# Mutating a nanobody against a trypanosomatid acylphosphatase

The starting design was a 126-residue nanobody (VHH), modelled against the beta sheet of an acylphosphatase from Trypanosomatidae. All structures and outcomes here were computed, and none was confirmed by experiment.

Target: MSESLVQYRIFVSGHVQGVFYRKYTALEAAKLGVAGFVRNLPDGRVEISAEGTKDQVEALVKWCHTGPPKAKVESVDVEDCTGMTPQGDGADATATPPAKSFVVIR

Starting binder: DVQLVESGGGLVQAGGSLRLSCAASGFTFSDFSMYWGRQAPGKGREWVSGIYAYTGGTAYASSVKGRFTISRDNAKNTLYLQMNNLKPEDTALYYCVKVARTRYYRGRKPYNPEYWGQGTQVTVSS

The two are predicted to dock like this:
């Protein structure tokens, strides 16, 4: 029972599209060991799904406040979606394996 | 004030169908991920199905996958659960939940808490 896994959805507002936010997010996630995805939303925000230990995912949230050099982050919204398990109860009593990688979705 | 009001429950024969609704008010519905849970008599609460904000991605417990469909109508501030091929083991109080959110803005972090509806009873007779 060393570490519990969490799943966060992170929404980043500001001047955050067209500044390589998705590319830099994927690099930071790989460094931190966070799985999930990053995508642009039609309303100009960036959405990140982040799965990992609480410490890993919180570190990614902290990074999102800065983002890539040309980003101007205005706000960061975090939903704790850990309870929304996509595999359901049939995933058995053992821990469901984390997502395998972090991907950019176009 | 946040309000989540479930409806559409009732008594139904096994194999039948019901559609649950959850009318939401007091918050910007489209900004929040939502889910359905249920609690059978004498049992703990069980997650049933969720739907993410913005993208609309859905997820289901294995016990209901293929039989239940979650959806949302952001224009009507309403969450739905279509339940088909109902079984006696689906008997439970069904409730909707608004996911909590923290917004980090200019050094502030206002918290929008998780909120639960009162529930609607679904009873499936054999």
């Amino acid at each position: 029972m060393s570490e519990s896994l969490v799943q966060y959805r992170i929404f980043v507002s500001g001047h955050v599209q067209g500044v390589f936010y998705r590319k830099y997010t994927a690099l930071e996630a790989a460094k931190l060991g966070v799985a999930g995805f990053v995508r642009n939303l039609p309303d100009g925000r960036v959405e990140i799904s982040a799965e990992g230990t609480k410490d890993q995912v919180e570190a990614l949230v902290k990074w999102c406040h800065t983002g890539p050099p040309k980003a101007k982050v205005e706000s960061v919204d975090v939903e704790d979606c850990t309870g929304m398990t996509p595999q359901g109860d049939g995933a058995d009593a053992t821990a469901t394996p984390p997502a395998k990688s972090f991907v950019v979705i176009r | 004030d946040v309000q989540l009001v479930e409806s559409g429950g009732g008594l139904v024969q096994a194999g039948g169908s019901l559609r649950l609704s959850c009318a939401a008010s007091g918050f910007t519905f489209s900004d929040f991920s939502m889910y359905w849970g249920r609690q059978a008599p004498g049992k703990g609460r069980e997650w049933v199905s969720g739907i993410y904000a913005y993208t609309g991605g859905t997820a289901y417990a294995s016990s209901v996958k293929g039989r239940f469909t979650i959806s949302r109508d952001n224009a009507k501030n309403t969450l739905y659960l279509q339940m088909n091929n109902l079984k006696p083991e689906d008997t439970a109080l069904y409730y909707c939940v608004k996911v909590a959110r923290t917004r980090y803005y200019r050094g502030r972090k206002p918290y929008n808490p998780e909120y639960w509806g009162q529930g609607t009873q679904v009873t499936v007779s054999s």

Numbering is sequential along each chain, with no antibody scheme. The binder's CDR3 lay along the target strand from E74 to E79, pairing backbone to backbone and forming salt bridges from R101 and R103 to the target's D77 and E79. CDR2 covered the sheet around the target's R9, F11, R39 and R45, while the binder's S33, W47 and Y52 met the target loop carrying M84.

Each step mutated the binder and was compared with the baseline, meaning the best design up to that point.

## 1. V99W

By the model's reckoning, the V99W variant was a far weaker binder than the baseline. V99, in CDR3, had rested against the target's E79. Tryptophan gave no reliable pose, so there were no new contacts to inspect, though its large ring may have been too much for the space.

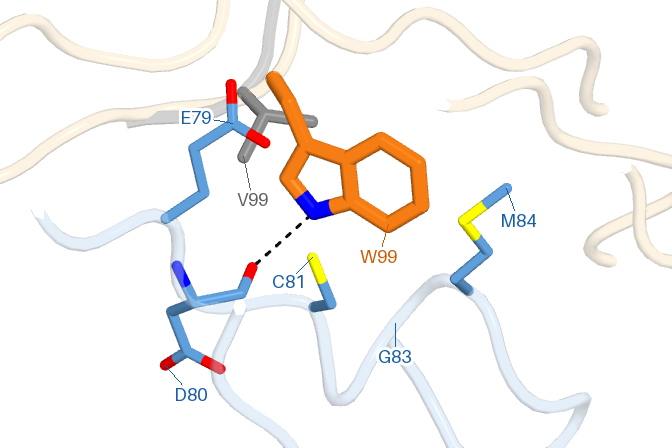
V99W near target E79, D80, C81 and M84, with the old side chain gray, the new one orange and target residues blue. In every panel, a dashed line is a polar contact in that particular model; the text goes by what most predictions agree on, which may be fewer bonds.

## 2. Y52E

With Y52E present, the binder's hold was predicted to loosen sharply. This CDR2 tyrosine had spanned the target's R9, C81 and M84. Glutamate formed a salt bridge with R9 but gave up the other two, and some binder contacts with target R39, D77 and S75 also went. The charge pair apparently could not replace a ring covering sulfur-bearing side chains.

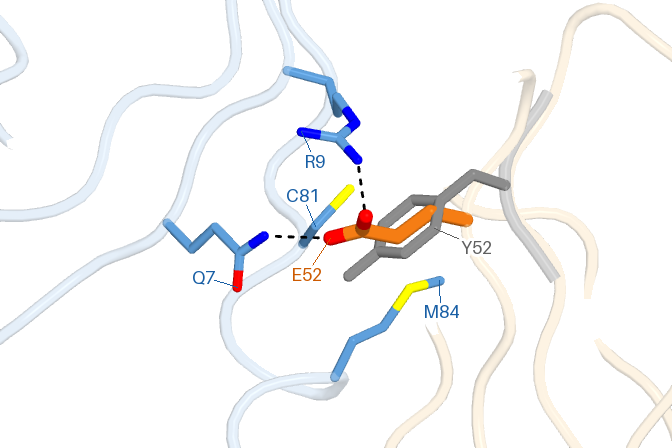
Y52E beside target Q7, R9, C81 and M84.

## 3. P110T

With P110T, the modelled hold on the target tightened. Neither residue at this CDR3 position had a steady target contact, and the binder's R103 lost its hydrogen bond to target S75, so the contacts did not explain the gain. Removing proline may have let the loop settle differently. P110T joined the baseline.

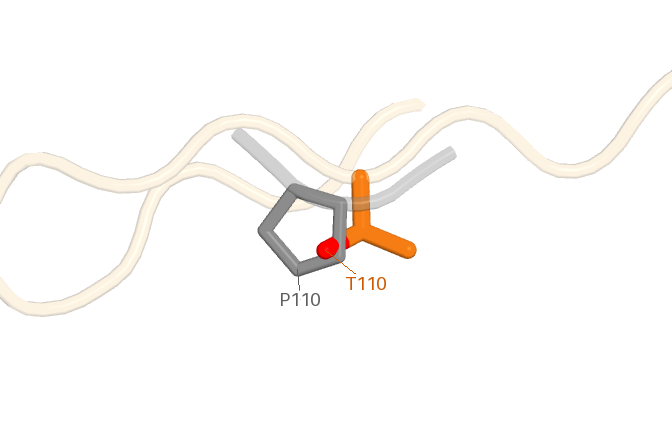
P110T, with no target residue close enough to draw.

## 4. S33F+Y52M+V99K

Predicted affinity after S33F+Y52M+V99K fell far below the baseline. Phenylalanine at CDR1 position 33 touched the target's C81 and M84 but lost serine's hydrogen bonding to E79. Methionine kept only target R9, dropping tyrosine's packing on C81 and M84 and the hydrogen bond to Q7 seen in this baseline. Lysine merely grazed target D80, where valine had nestled against E79, D80, C81 and M84. The whole pose shifted, and no single mutation could be blamed.

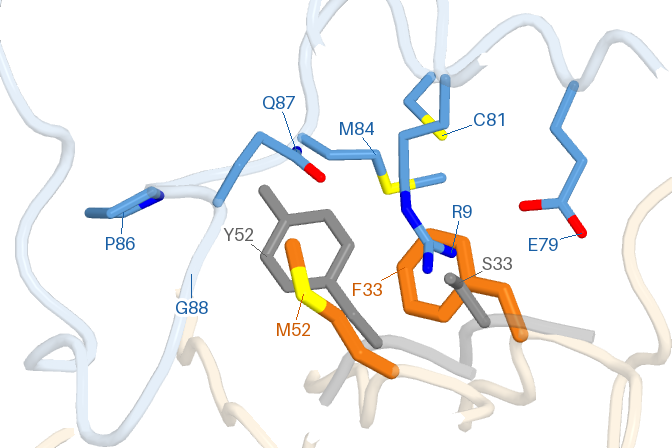
S33F and Y52M near target R9, E79, C81 and M84.

## 5. D31E

Basically, D31E left predicted binding where it was. This CDR1 aspartate only brushed the target's E79, and glutamate did the same, so the extra length found no use. The baseline kept D31.

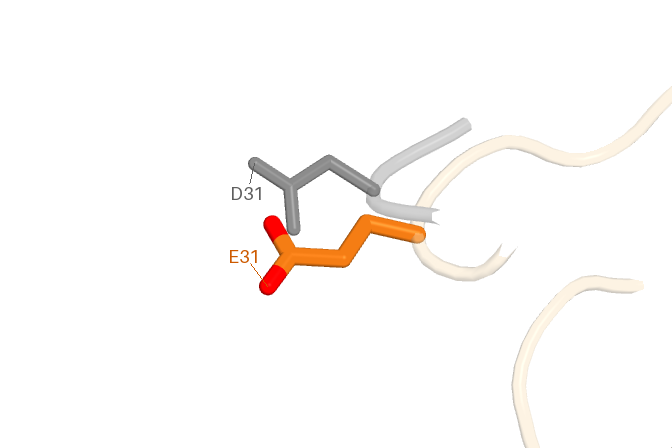
D31E, with no target residue near enough to be shown.

## 6. D31S

Modelled binding with D31S held about level. Serine also just skimmed target E79, suggesting that charge mattered little here. Elsewhere, the binder's R101 lost both its salt bridge to target D77 and its unfavorable closeness to target R45, changes that may have offset each other. The mutation was not kept.

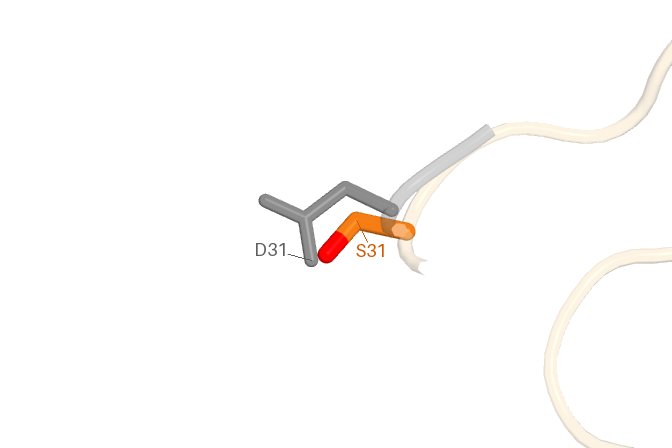
D31S, with no target residue in drawing range.

## 7. Y35V+V99W+R103N

The model rated Y35V+V99W+R103N a weaker binder than the baseline. Valine at CDR1 position 35 still touched the target's M84. Tryptophan hydrogen-bonded to the backbone of target D80 and met M84, but lost valine's packing on E79 and C81. Asparagine traded arginine's salt bridge with target D77 for hydrogen bonds to S75 and D77, and the binder's Y52 let go of target Q7.

Unlike in step 1, tryptophan had a pose. The smaller residue at 35 may have made room, but the designs differed in other ways too.

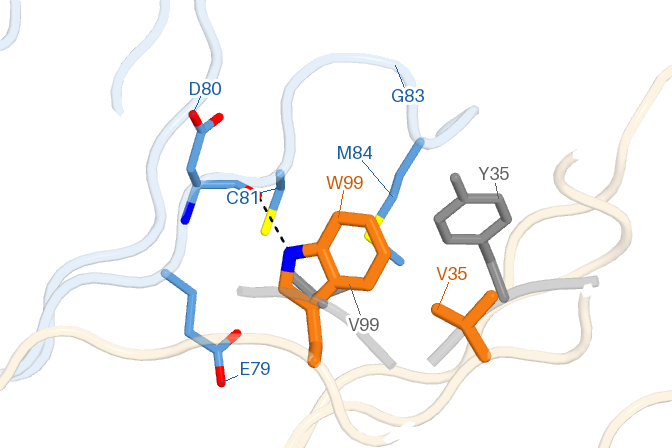
Y35V and V99W beside target E79, D80, C81, G83 and M84.

## 8. V99D

Once V99D was present, the predicted hold loosened drastically. Valine's packing against the target's E79, D80, C81 and M84 gave way to a carboxylate close to E79, an arrangement likely to repel. The binder's R103 regained its hydrogen bond to target S75, to little avail. Together with the tryptophan and lysine variants, this suggested that the site suited a compact, uncharged side chain.

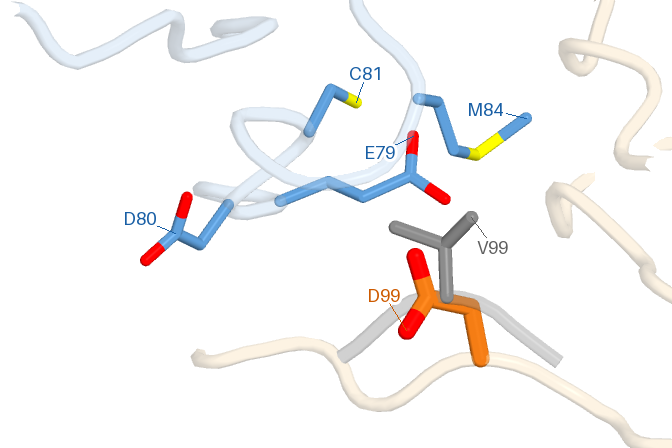
V99D next to target E79, D80, C81 and M84.

## 9. R103G

With R103G, the binder's computed grip weakened. Arginine had lain against the target's D77 and formed a salt bridge with it, whereas glycine hardly reached V76 or D77. The binder's Y35, R101 and Y104 also lost contacts with target M84, D77 and V76, respectively. The missing charge and a floppier CDR3 backbone could both have contributed.

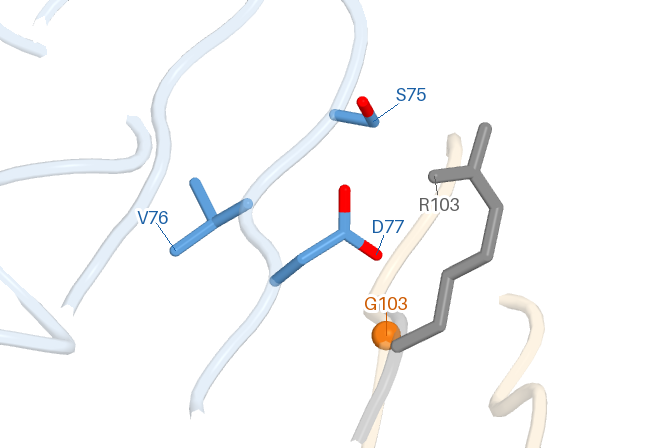
R103G opposite target S75, V76 and D77.

## 10. Y52K

Predicted affinity following Y52K dropped steeply from the baseline. Lysine touched only the target's R9, itself positive, and lost tyrosine's contacts with Q7, C81 and M84. The binder's Y54 also left target R45, and its R101 lost the bridge to D77. Since both charges fared badly at 52, the likelier common cause was losing the tyrosine's broad ring and hydroxyl.

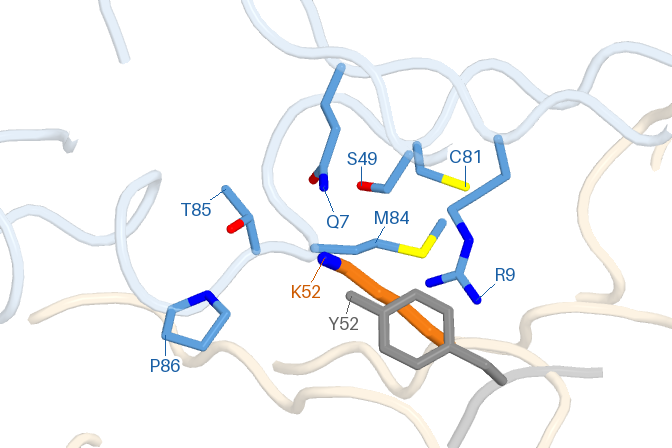
Y52K near target Q7, R9, C81 and M84.

## 11. T55E

In effect, T55E moved predicted binding neither way. In the baseline, this CDR2 threonine hydrogen-bonded to the target's R39. Glutamate looked like a natural partner for arginine but made only glancing contact, and the binder's R101 lost its bridge to target D77. Neither loss seemed to cost much, and T55 stayed.

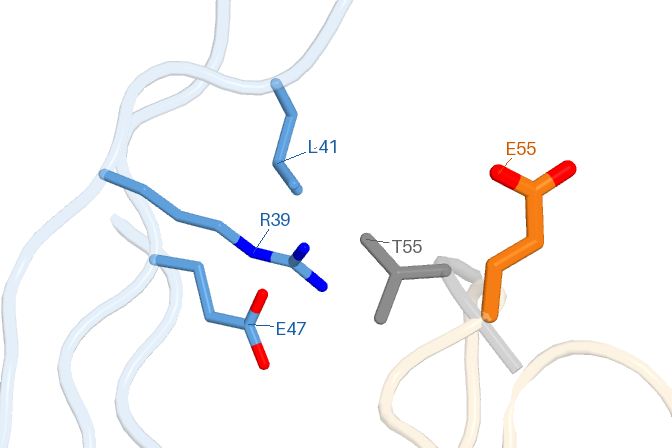
T55E near target R39, L41 and E47.

## 12. T102R

Binding with T102R was predicted to stay about the same. Arginine preserved this CDR3 position's backbone hydrogen bond to the target's V78, leaned on V78 and reached target E58 for a salt bridge. Meanwhile the binder's Y104 came off V78. The backbone pairing seemed to be what counted here, and the mutation was not carried forward.

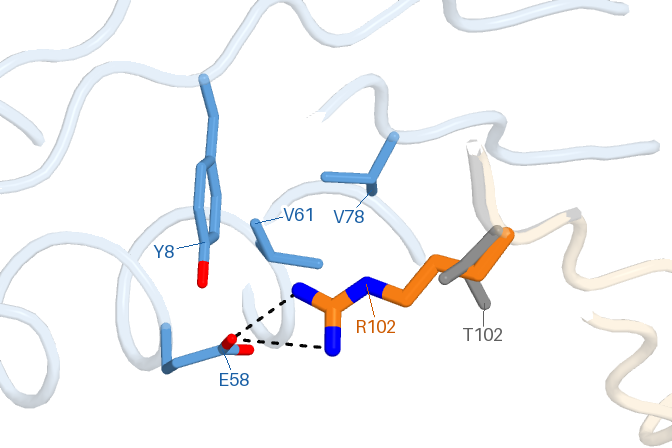
T102R among target Y8, E58, V61 and V78.

## 13. S33R

By the model's estimate, the S33R variant bound much more weakly than the baseline. Serine had hydrogen-bonded to the target's E79 and touched M84. Arginine made no salt bridge with E79 and met only C81. The binder's Y52 came off target C81 and M84, and its Y54 off F11, although R103 recovered the bond to S75. As with phenylalanine, a large side chain seemed to crowd this spot.

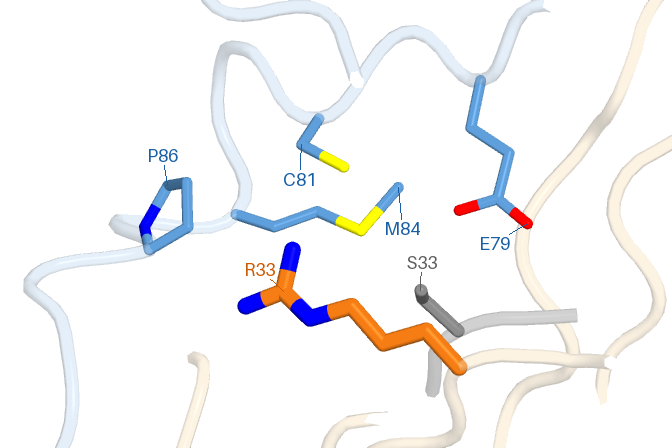
S33R beside target E79, C81, M84 and P86.

## 14. S33T+K109R+N112S

With S33T+K109R+N112S in place, the hold was expected to tighten. Threonine retained serine's hydrogen bonding to the target's E79 and its contact with M84, and added packing on C81, plausibly through the extra methyl group. The binder's Y52 gave up C81, and its Y104 left target V78.

CDR3 positions 109 and 112 had no steady target contact before or after. S33T was the most visible change, but none of the three was tested alone, so the credit stayed with the set. All three entered the baseline.

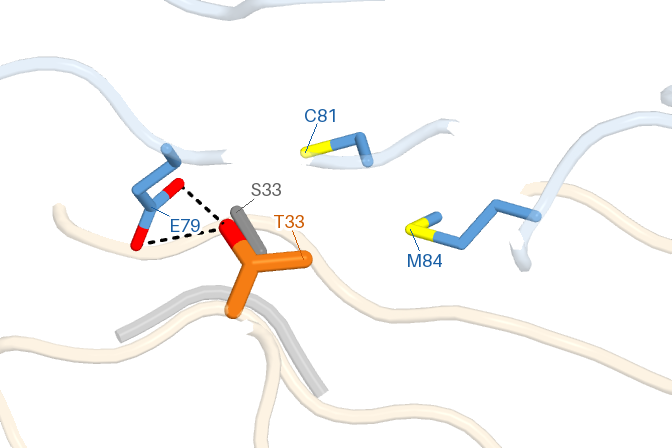
S33T against target E79, C81 and M84.

## 15. G57D

With G57D, the predicted hold on the target grew stronger. This CDR2 glycine had made no lasting target contact, and aspartate added a salt bridge to the target's R39 with no contact lost elsewhere. Compared with T55E, this suggested that placement mattered, since an acid at 57 paired with R39 where one at 55 had not. G57D was carried forward.

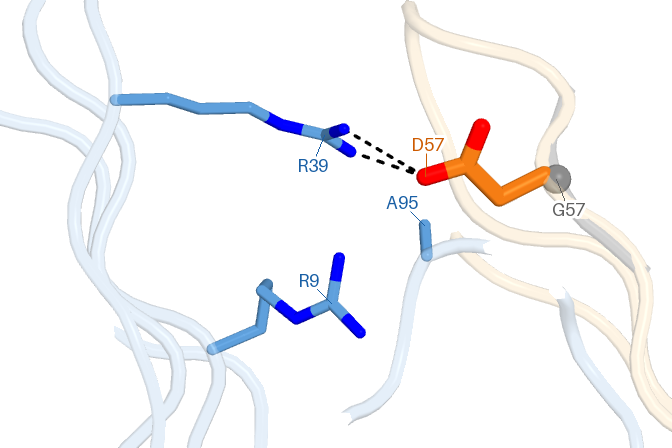
G57D near target R9, R39 and A95.

## 16. D31L+Y52W+Y104I

Modelled affinity after D31L+Y52W+Y104I decreased relative to the baseline. Leucine at 31 stayed as marginal to target E79 as aspartate had been. Tryptophan at 52 kept the packing on the target's R9 and M84 but lost the hydrogen bond to Q7. Isoleucine at CDR3 position 104 kept contact with target H65 and the backbone bond to V76, but no longer packed against V76. The binder's R101 moved clear of target R45. Either tyrosine replacement, or both, could have caused the decline.

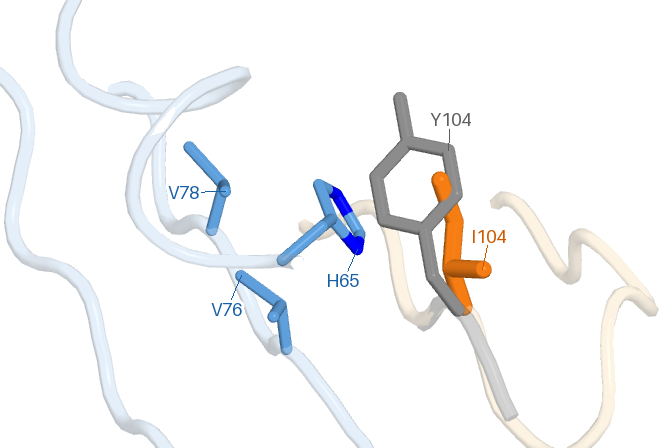
Y104I beside target H65, V76 and V78.

## 17. F32I+Y35L+Y105G

Basically, F32I+Y35L+Y105G pushed predicted binding downward. CDR1 position 32 only skirted target E79 with either residue. Leucine at 35 retained the target's M84 but lost G83, and glycine at CDR3 position 105 gave up tyrosine's packing on target S75. The binder's Y52 and Y104 regained target C81 and V78, respectively. Lost aromatic surface was a plausible cause, though the three effects could not be separated.

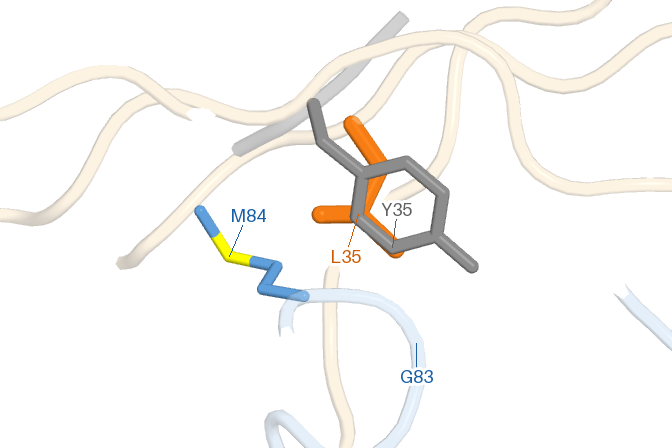
Y35L next to target G83 and M84.

## 18. Y104R

Computed binding with Y104R worsened. Arginine still touched the target's helix at H65 and kept the backbone bond to V76, but lost the packing on V76, just as isoleucine had. The binder's Y105 picked up target E74 without making up the difference. Tyrosine's flat ring seemed better shaped to cover helix and strand together.

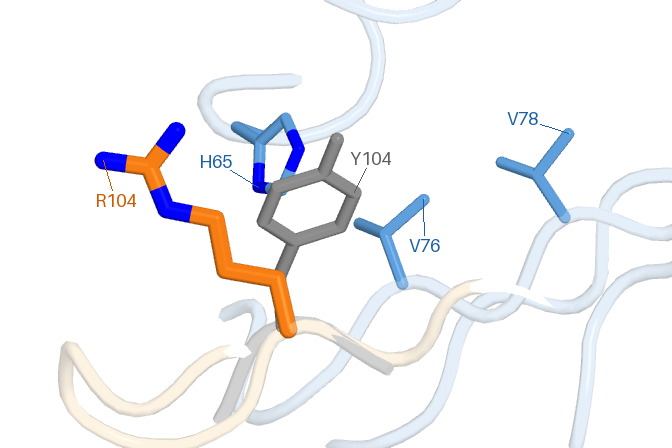
Y104R near target H65, V76 and V78.

## The best design and what the target wants

The best design came from step 15 and carried S33T+G57D+K109R+P110T+N112S. It had a confidently modelled interface and was predicted to bind far better than the start.

Final binder: DVQLVESGGGLVQAGGSLRLSCAASGFTFSDFTMYWGRQAPGKGREWVSGIYAYTGDTAYASSVKGRFTISRDNAKNTLYLQMNNLKPEDTALYYCVKVARTRYYRGRRTYSPEYWGQGTQVTVSS

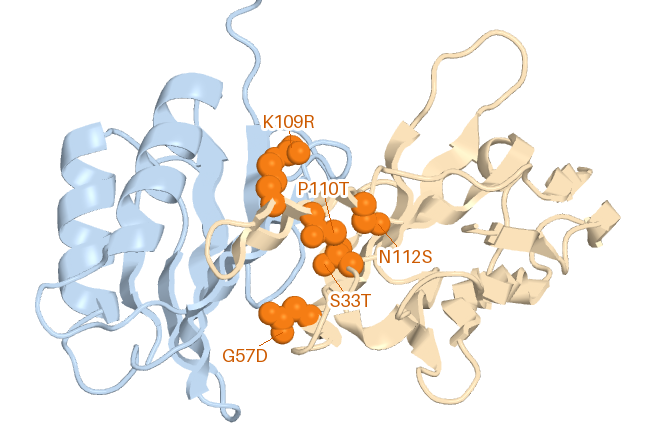
The whole final complex, with the target pale blue, the binder pale orange and side chains that differ from the start as orange spheres.

The predictions favored a CDR3 paired along the target strand, with the backbones of binder A100, T102 and Y104 bonded to target D80, V78 and V76. On that scaffold, arginines at 101 and 103 faced the acidic D77 and E79, and tyrosine at 104 covered H65 and V76. Position 101 was never mutated, so its role rested on contacts alone.

Around the target's E79 and M84, the predictions favored a small hydroxyl-bearing residue at binder position 33, valine at 99, and tyrosine at 52 reaching across to target Q7 and R9. An aspartate at 57 suited the target's R39. The tyrosines at 35 and 105 looked worth keeping, though they were changed only in combinations. Positions 31, 55 and 102 tolerated the single mutations tried, while threonine at 110 helped without steady contact.

The things to avoid, by these predictions, were bulk at 33, bulk or charge at 99, and giving up Y52, R103 or Y104. A new salt bridge was favored when it added to the existing interface, and disfavored when it came at the price of the tyrosine's packing at 52.